# Antibody recognition of a helical patch on formate dehydrogenase, mutation by mutation

This site poses a mixed chemical problem. Greasy methionine, leucine and isoleucine side chains sit beside a tryptophan and a phenylalanine, while histidines, an arginine and polar residues break up the surface. A binder has to bury the greasy parts without leaving the polar groups unsatisfied. The target is formate dehydrogenase from Gammaproteobacteria, possibly a single domain of it, and the binder is an antibody Fv. The structures and the outcomes below are all computed; nobody has checked any of these effects at the bench, so read them as a model's predictions.

Target sequence: MKVSESSVEHLVKMANQIVANVPAITPEARIENAAAHMKRFWTPVMTAKLKEHASHGAGELSPEAVRAVGLV

Starting heavy and light chains: VH: QVQLQESGPGLVKPSETLSVTCTVSGGSVGSIFTMWGWIRQPPGKGLEWIGSIYNSEFPDYNPSLKSRVTISVDTSKNQFSLKLSSVTAADTAVYYCARYSDYDYDYSYDGSGPPLSHWGQGTLVTVSS VL: DIQMTQSPSTLSASVGDSVTITCRASQSISDDLAWYQQKPGKAPKLLIYKASTLQSGVPSRFSGSGSGTEFTLTISSLQPDDFATYYCQQYDSRPFTFGQGTKLEIK

Predicted starting complex, target first:
């Protein structure tokens, strides 16, 4: 469905933006803080969709975003 | 200084759709790390979370209301709106819009980013024939 | 859904007293708990978040504690301005839910 496909593409962009923009002192804290934000603000449907996408090749996700998604 | 202002119909007839709009000033409705939420309070009763919309695109609804609720954003007017369909007298309440932000990651710098730190004044919507 | 139960429902106290309001969660919410003050005809005002962190501009006589399932709001040296209804709210998991409220009445 176009809405579902568009949703996943947007979730990928958001995850990359969250990791890039979350305030943090260290790279490790940045990943943890990004994951914490997604846990609080993302619904289970959003996190499940992104995790499924990542398991089939996470080409668009940054390496740090892949790690953050793994902590969610 | 982020400010929120509700506008609503005041009176809605049973079975019709209740619609309330929140105008955001001093910030963007599309701010990263922020949800924009709707909460209601029946007269003399407690608070109920209706739902929220994240990053202008990802709504999330209380399961008790999910079949009747739509939350949407109009970025050109810097507004977000609530529609609640098939209303009954039980839907009579003061409707509040509110800003829900992750304090640790809020880049807007209004100095108060934690959950539901900013509320509108509320608008009473009465469901009556 | 996580139920939030406040006690007491109504509390009467005098200016200068210290009072404690309790909020219990039906399952662990870690420290994802907020306290709000609401006066008649007004929107709720955030007092405390993350169970114990005081919101900017809130007097230091307000304090919060707890984690997991048991939380308290304490108001020391009660002032006339503190006469209001207080709500707790969990934001650990959806749907976000509020306690039923505690009305603080000044004798």
């Amino acid at each position: 469905m176009k809405v579902s496909e568009s949703s996943v593409e947007h979730l990928v962009k958001m995850a990359n933006q969250i990791v890039a923009n979350v305030p943090a002192i260290t790279p490790e804290a940045r990943i943890e803080n990004a994951a914490a934000h997604m846990k609080r603000f993302w619904t289970p449907v959003m996190t499940a969709k992104l995790k499924e996408h990542a398991s089939h090749g996470a080409g668009e996700l940054s390496p740090e975003a892949v790690r953050a998604v793994g902590l969610v | 200084q982020v400010q929120l202002q509700e506008s609503g119909p005041g009176l809605v007839k049973p079975s019709e759709t209740l619609s309330v709009t929140c105008t955001v000033s001093g910030g963007s409705v599309g701010s990263i790390f922020t949800m924009w939420g709707w909460i209601r309070q029946p007269p003399g009763k407690g608070l109920e979370w209706i739902g929220s919309i994240y990053n202008s695109e990802f709504p999330d609804y209380n399961p008790s209301l999910k079949s009747r609720v739509t939350i949407s954003v109009d970025t050109s007017k810097n507004q977000f709106s609530l529609k609640l369909s098939s209303v009954t007298a039980a839907d009579t309440a003061v409707y509040y819009c509110a800003r829900y932000s992750d304090y640790d990651y809020d880049y807007s710098y209004d100095g108060s980013g934690p959950p539901l730190s900013h509320w509108g004044q509320g608008t009473l919507v009465t469901v009556s024939s | 859904d996580i139920q939030m139960t406040q006690s007491p429902s109504t509390l009467s106290a005098s200016v200068g007293d210290s009072v404690t309001i309790t909020c219990r969660a039906s399952q662990s919410i870690s420290d994802d708990l907020a306290w709000y003050q609401q006066k008649p005809g007004k929107a709720p005002k955030l007092l405390i978040y993350k169970a114990s962190t005081l919101q900017s501009g809130v007097p230091s006589r307000f304090s919060g504690s707890g984690s997991g399932t048991e939380f308290t709001l304490t108001i020391s040296s009660l002032q006339p301005d503190d006469f209001a209804t207080y709500y707790c709210q969990q934001y650990d998991s959806r749907p976000f839910t509020f306690g039923q409220g505690t009305k603080l009445e000044i004798k």

Residues are numbered sequentially along each chain, not by an antibody scheme. In the starting model, heavy-chain Tyr54 and Phe58 covered the greasy surface around target Met14 and Met46. Heavy-chain Glu57 and Asp102 faced target His10 and His37, and the light chain sat near target Arg40.

## Heavy-chain Phe33 to Ser, heavy-chain Tyr100 to Gln, light-chain Arg94 to Ser

This mutant was predicted to bind much more weakly than the starting design, which remained the best design so far. Phe33 had packed on target Ile18, Asn21, Val22 and His37, and Tyr100 on target Phe41. The Arg94 side chain had hydrogen-bonded to the backbone of target Arg40 and Phe41. The model could not place the mutant reliably, so there were no new contacts to read. Two aromatic side chains and a charged one gave way to smaller or uncharged polar ones, which probably cost packing, but the three effects can't be separated.

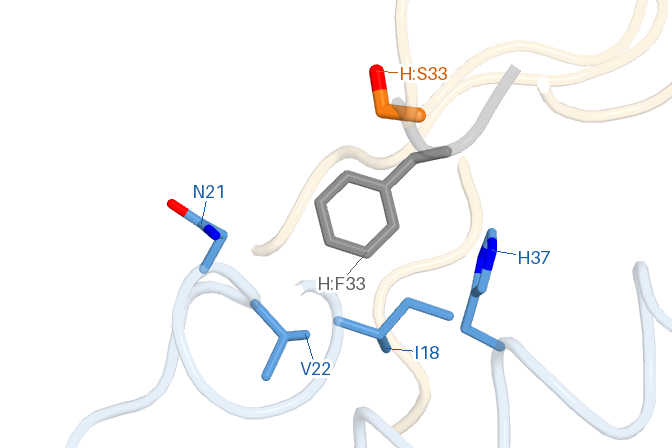
Heavy-chain Phe33 to Ser, with the mutant laid onto the earlier design's pose: old side chain gray, new one orange, and target Ile18, Asn21, Val22 and His37 blue. These views use one predicted model apiece and draw its polar contacts as dashes; the text counts only contacts that most of the models share.

## Heavy-chain Phe33 to Trp

This single mutation came out ahead in the prediction, and the mutant became the best design so far. Trp33 packed on the same four target residues as Phe33 had: Ile18, Asn21, Val22 and His37. The likely reason is size, since tryptophan offers a larger aromatic surface to the same neighbors.

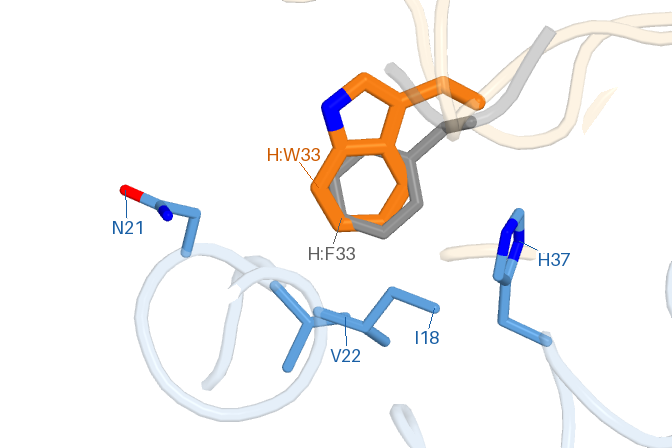
Heavy-chain Phe33 to Trp beside target Ile18, Asn21, Val22 and His37.

## Heavy-chain Trp33 to Phe, heavy-chain Asp102 to Glu, light-chain Arg94 to Asn

Together these mutations were expected to hurt badly, and the best design so far was kept. Before the change, Trp33 packed on its four target neighbors, Asp102 hydrogen-bonded to target His37 and packed on target Phe41, and the Arg94 side chain hydrogen-bonded to the backbone of Phe41. No trustworthy pose came back. Phe33 had been placed well in the starting design, so the return to phenylalanine is unlikely to explain the collapse alone. Swapping arginine for the shorter, uncharged asparagine may have contributed.

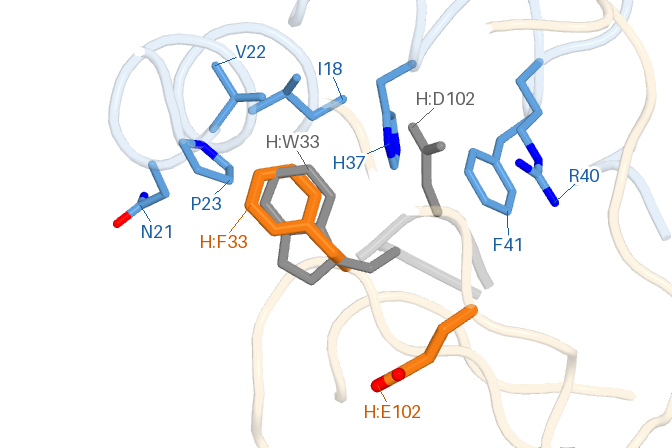
Heavy-chain Trp33 to Phe and Asp102 to Glu, with target Ile18, Asn21, Val22, Pro23, His37, Arg40 and Phe41.

## Heavy-chain Ile32 to Val, Tyr54 to Met, Pro59 to Glu

The prediction put this mutant far behind, so nothing was carried forward. Ile32 had packed on target Met14, Gln17 and Ile18, with its backbone hydrogen-bonded to target His37. Tyr54 had hydrogen-bonded to target His37 and Trp42 while packing on Phe41, Trp42 and Met46. Pro59 made only light contact with target Met1 and Thr43. The mutant's position was too uncertain to interpret. Methionine is greasy but cannot replace tyrosine's hydroxyl, a plausible part of the loss, though the other two mutations may share it.

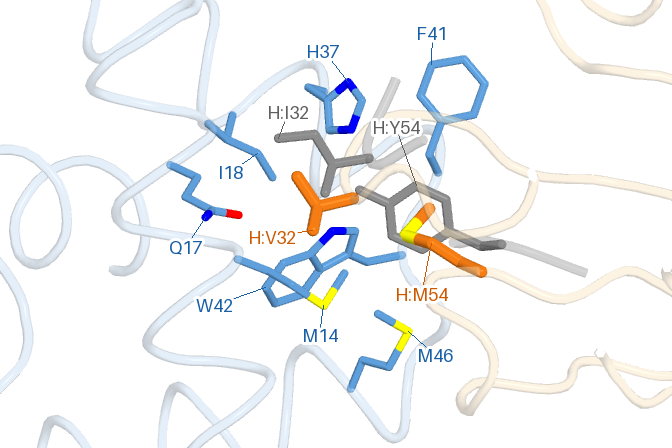
Heavy-chain Tyr54 to Met and Ile32 to Val, with target Met14, Gln17, Ile18, His37, Phe41, Trp42 and Met46.

## Heavy-chain Tyr109 to Leu

On its own, this mutation was predicted to give weaker binding, and the best design so far stood. Tyr109 had packed on target Pro23. In a shifted pose, Leu109 packed on target Ala35 and Ala36 instead, and its backbone hydrogen-bonded to target Lys39. Trp33 gained target Gln17, Tyr107 gained Asn33 and Pro114 gained Phe41. Against that, Ile32 lost its packing on target Gln17 and Ile18 and its backbone hydrogen bond to His37. Those losses may have outweighed the new contacts.

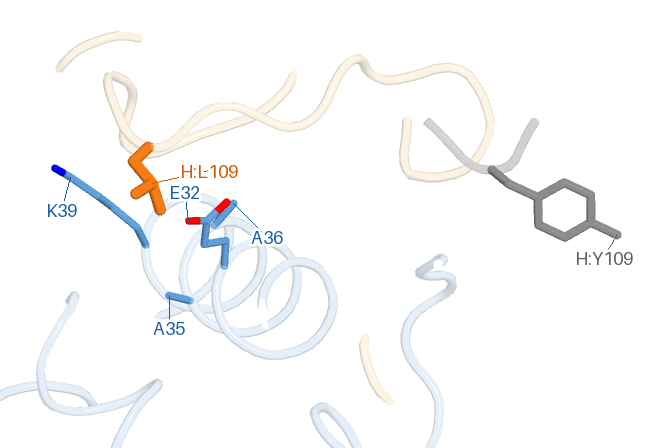
Heavy-chain Tyr109 to Leu, with the old binder laid onto the new pose and target Glu32, Ala35, Ala36 and Lys39 drawn.

## Heavy-chain Ser101 to Ile, heavy-chain Tyr109 to Pro, light-chain Arg94 to Lys

This combination came out far behind in the prediction and was dropped. Ser101 had only grazed target Phe41, Tyr109 had packed on target Pro23, and the Arg94 side chain had held the backbone of Phe41 through a hydrogen bond. The model offered no dependable placement afterward. Proline is smaller than tyrosine and not aromatic, so lost packing near Pro23 is one possible cause. Lysine keeps arginine's positive charge, but its own effect can't be isolated here.

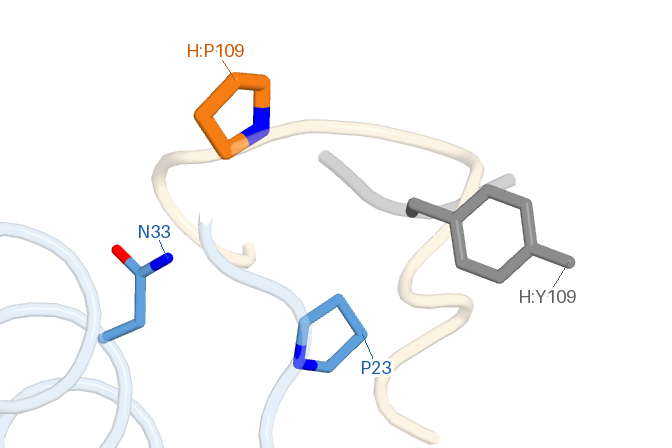
Heavy-chain Tyr109 to Pro, with the mutant laid onto the earlier design's pose and target Pro23 and Asn33 drawn.

## Heavy-chain Pro59 to Ala

Weaker binding was predicted for this mutant, and the best design so far was unchanged. Pro59 had made only slight contact with target Met1 and Thr43, and Ala59 made no lasting contact at all. The pose moved: Trp33 picked up target Gln17, while Ile32 lost Gln17, Ile18 and its backbone hydrogen bond to His37. The small change at position 59 hardly explains the result directly; the losses at Ile32 are the likelier link.

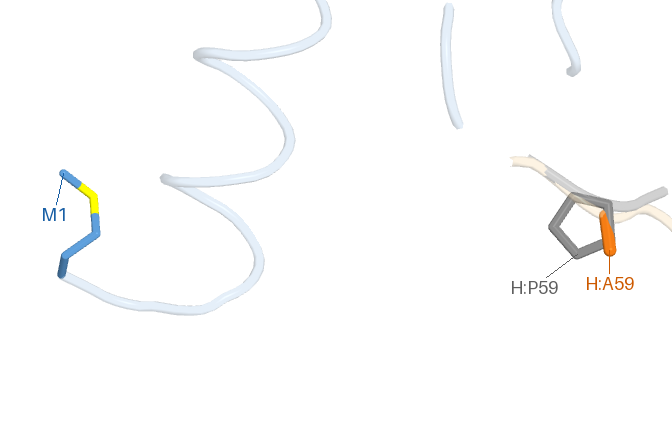
Heavy-chain Pro59 to Ala near target Met1.

## Heavy-chain Asp102 to Glu

This mutation was expected to hurt, and it was not kept. Asp102 had hydrogen-bonded to target His37 and packed on both His37 and Phe41. Glu102 packed only on Phe41. The negative charge was preserved, so the extra length of glutamate is the probable reason that the His37 contacts disappeared.

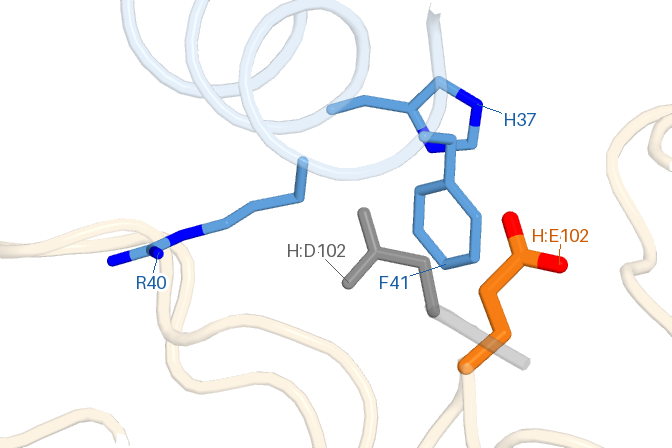
Heavy-chain Asp102 to Glu, with target His37, Arg40 and Phe41.

## Light-chain Arg94 to Trp

Changed alone, this position had a large predicted effect: the mutant came out far behind, and arginine stayed. The Arg94 side chain had hydrogen-bonded to the backbone of target Phe41. With Trp94, the model lost confidence in how the two proteins fit together. Tryptophan is bulky and uncharged, and it probably could not stand in for arginine's polar contact.

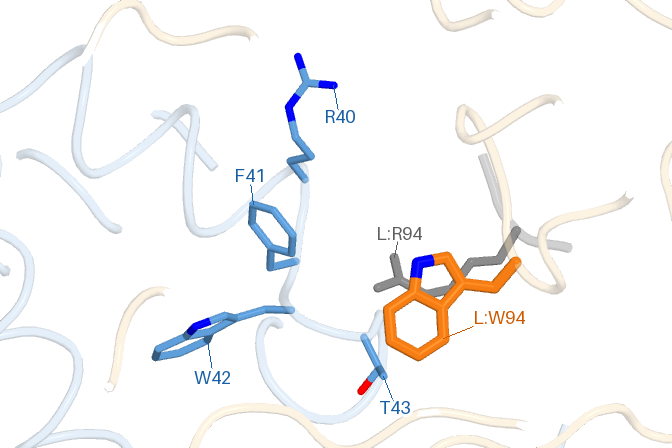
Light-chain Arg94 to Trp, with target Arg40, Phe41, Trp42 and Thr43.

## Heavy-chain Phe58 to Glu, Tyr100 to His

This mutant was predicted to bind much more weakly, leaving the best design so far in place. Phe58 had packed on target Leu11, Met14 and Met46, and Tyr100 on target Phe41. No clear bound arrangement emerged for the pair. Putting a negative charge among a leucine and two methionines is a likely source of trouble, though Tyr100 to His was not tested separately.

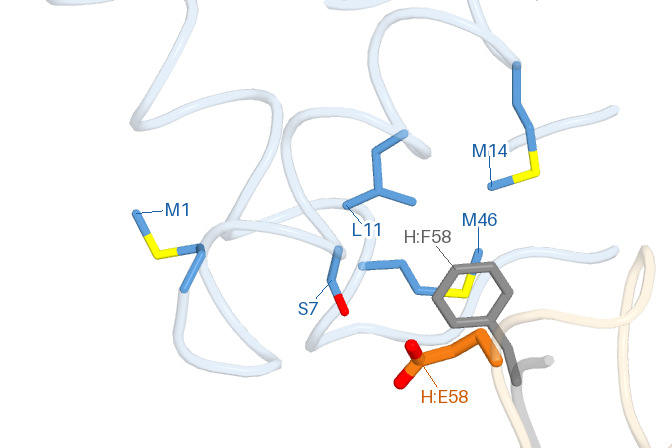
Heavy-chain Phe58 to Glu, with target Met1, Ser7, Leu11, Met14 and Met46.

## Heavy-chain Met35 to Asn, Tyr100 to Met, Asp102 to Thr

The three mutations together fell far behind in the prediction and were discarded. All three original residues had packed on target Phe41, and Asp102 had also hydrogen-bonded to and packed on target His37. The mutant's binding pose could not be resolved. Replacing greasy Met35 with polar asparagine and removing the charge of Asp102 may both have weakened this corner, but the result doesn't divide the blame.

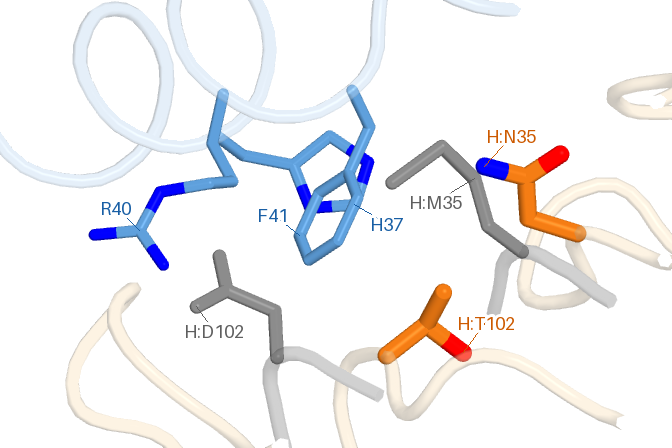
Heavy-chain Asp102 to Thr and Met35 to Asn, with target His37, Arg40 and Phe41.

## Heavy-chain Glu57 to Trp, Asp60 to Thr, Gly111 to Ile

A large loss of binding was predicted, and the best design so far was retained. Glu57 had hydrogen-bonded to target His10 and packed against it, Asp60 had packed on target Thr43, and Gly111 had only brushed target Arg40. Here too the model gave no pose worth reading. Tryptophan lacks glutamate's negative charge, which may matter beside His10, but three positions changed at once.

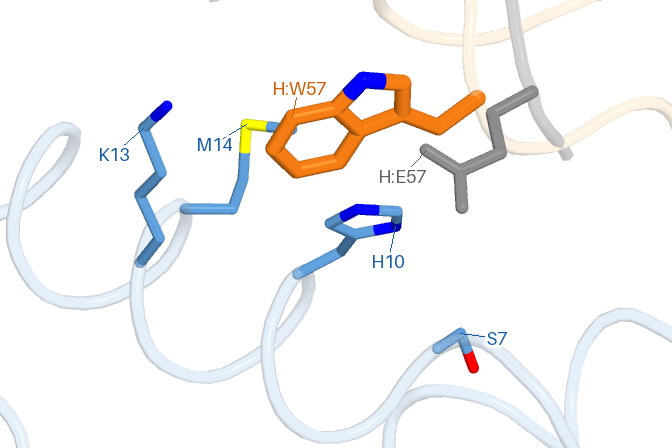
Heavy-chain Glu57 to Trp, with target Ser7, His10, Lys13 and Met14.

## Heavy-chain Asn55 to Gly, Tyr109 to Leu

This pair came out ahead in the prediction and became the best design so far. Asn55 had packed on target Met14, which Gly55 touched only lightly. Leu109 again packed on target Ala35 and Ala36, with its backbone hydrogen-bonded to Lys39, and Pro114 gained target Arg40 and Phe41. The shifted pose also had costs: Ile32 lost Ile18, Tyr100 lost Phe41, and Asp102 lost its hydrogen bond to His37. Because Tyr109 to Leu had fallen behind alone, the gain depended on adding Asn55 to Gly. Removing a polar side chain from beside greasy Met14 may have helped.

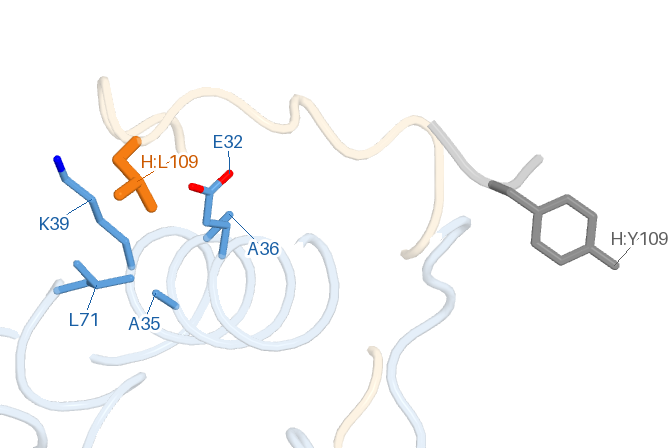
Heavy-chain Tyr109 to Leu, with the old binder laid onto the new pose and target Glu32, Ala35, Ala36, Lys39 and Leu71 drawn.

## Heavy-chain Tyr54 to Trp, Ser101 to Thr, Asp104 to Glu

The mutant was expected to bind far more weakly, so the best design so far did not change. Tyr54 had packed on target Met14, Phe41, Trp42 and Met46 and hydrogen-bonded to His37 and Trp42. Ser101 and Asp104 had made only passing contact around target Arg40, with Ser101 also near Phe41. The model could not settle on a placement. Tryptophan is aromatic but larger than tyrosine and has no hydroxyl, so it may have fitted poorly, with the other mutations' shares unknown.

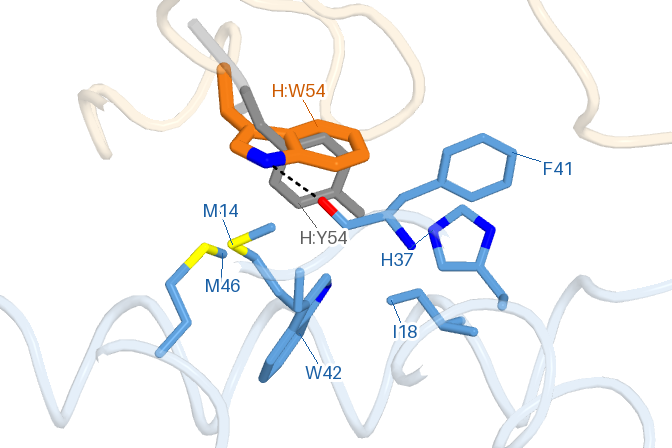
Heavy-chain Tyr54 to Trp, with target Met14, Ile18, His37, Phe41, Trp42 and Met46.

## Heavy-chain Trp33 to Phe, Asp110 to Asn, Gly111 to Ser

Predicted binding dropped sharply, and none of the three mutations was kept. This time the pose was readable. Phe33 still packed on target Ile18, Asn21 and His37 but lost Val22. Position 110 had no steady contact before or after, and position 111 stayed marginal near target Lys39, adding a light touch on Arg40. Leu109 lost its packing on Ala35 and its backbone hydrogen bond to Lys39. The smaller ring at position 33 probably contributed, although the contact losses look modest for so large a drop.

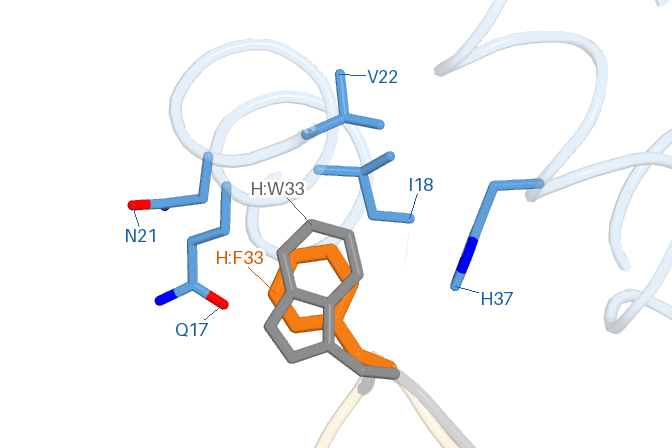
Heavy-chain Trp33 to Phe, with target Gln17, Ile18, Asn21, Val22 and His37.

## Heavy-chain Thr34 to Ser, Leu109 to Ile, Ser112 to Asn

Tighter binding was predicted for this mutant, which became the best design so far. Ser34 kept the light touch on target Phe41 that Thr34 had made. Ile109 gave up Ala35, Ala36 and the backbone hydrogen bond to Lys39, and only skimmed Pro23. Asn112 lost a faint contact with Arg40. Elsewhere, Ile32 regained packing on target Ile18, and Asp102 regained both its hydrogen bond to His37 and its packing there. That recovered polar contact is a reasonable explanation, but no single mutation can claim the gain.

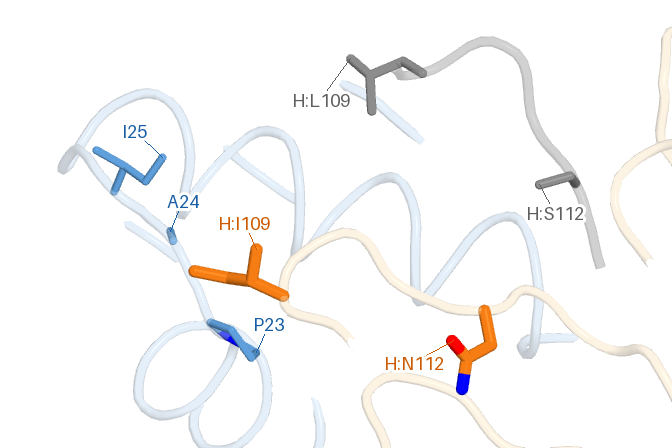
Heavy-chain Leu109 to Ile and Ser112 to Asn, with the old binder laid onto the new pose and target Pro23, Ala24 and Ile25 drawn.

## Heavy-chain Gly55 to His

This mutation came out far behind in the prediction, and glycine was kept. Gly55 had lightly touched target His10 and Met14. His55 packed on Met14, yet Tyr54 lost its own packing on Met14, and Phe58 lost Ser7 and His10. The bulkier side chain probably crowded out contacts that its neighbors had been making.

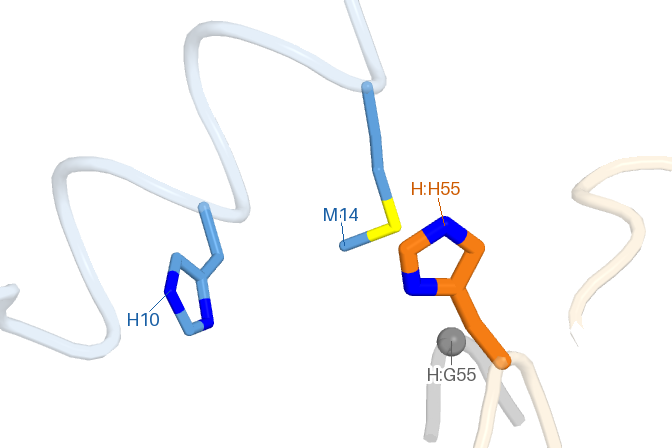
Heavy-chain Gly55 to His, with target His10 and Met14.

## Heavy-chain Ser34 to Thr, Leu116 to Ile

The prediction for this mutant was much weaker binding, and the best design so far held its place. Ser34 had touched target Phe41 lightly, and Thr34 made no steady contact. Position 116 had none in either version. Such small changes don't account for the size of the drop, and the two mutations were not separated.

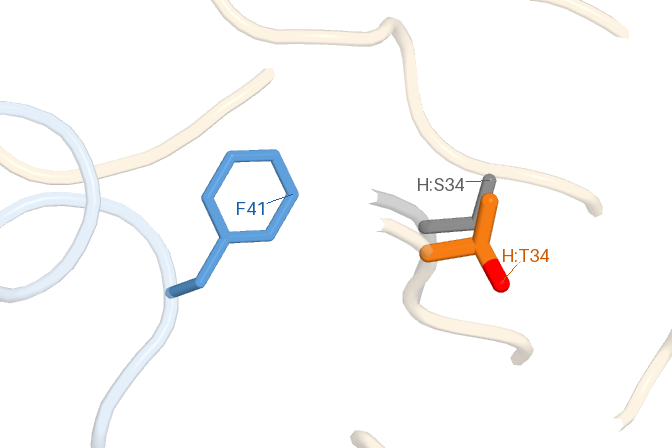
Heavy-chain Ser34 to Thr near target Phe41.

## The final design

The overall best was the mutant carrying Thr34 to Ser, Leu109 to Ile and Ser112 to Asn on top of the earlier gains. Relative to the start, its heavy chain had Trp33, Ser34, Gly55, Ile109 and Asn112, and its light chain was unchanged. It was predicted to bind much more tightly than the starting design, with a confident modelled interface.

Final heavy and light chains: VH: QVQLQESGPGLVKPSETLSVTCTVSGGSVGSIWSMWGWIRQPPGKGLEWIGSIYGSEFPDYNPSLKSRVTISVDTSKNQFSLKLSSVTAADTAVYYCARYSDYDYDYSIDGNGPPLSHWGQGTLVTVSS VL: DIQMTQSPSTLSASVGDSVTITCRASQSISDDLAWYQQKPGKAPKLLIYKASTLQSGVPSRFSGSGSGTEFTLTISSLQPDDFATYYCQQYDSRPFTFGQGTKLEIK

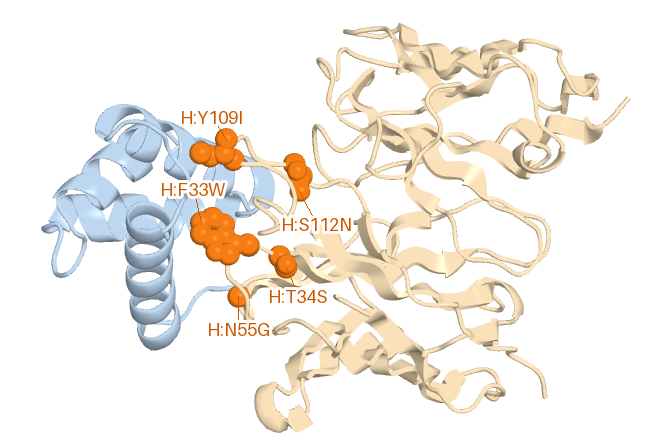
The whole final complex, with the target pale blue, the binder pale orange and the side chains that differ from the start shown as orange spheres.

## What this target wants from a binder

The predictions favored a large aromatic side chain at heavy-chain position 33, facing target Ile18, Asn21, Val22 and His37. Tryptophan beat phenylalanine in the one direct comparison, and both mutants that reversed it fell far behind, though in company.

Over the greasy patch, the final model relied on Phe58 against target Val3, Leu11, Met14 and Met46, and on Tyr54, which combined packing with hydrogen bonds to His37 and Trp42. Every mutant that changed either residue lost heavily, but always with other mutations, so keeping them is sensible rather than proven. Between them, position 55 favored glycine: histidine there was strongly disfavored, and Asn55 to Gly helped alongside Tyr109 to Leu.

The histidines favored acidic partners. Asp102 paired with target His37 and, in the final model, formed a salt bridge with Arg40; the longer glutamate was predicted to be worse on its own. Glu57 served target Ser7 and His10, and its only replacement failed within a triple mutant.

Light-chain Arg94 is best left alone. Tryptophan was strongly disfavored there, and serine, asparagine and lysine each appeared in failed combinations, even though the final model shows no steady contact for it. Pro59 also favored staying, despite its slight contact.

Position 109 depended on context: leucine fell behind alone but came out ahead with Gly55, and isoleucine then did so within a triple mutant. What the predictions say to avoid is clearer: bulk at position 55, a longer acid at 102, and, more tentatively, charge at 58.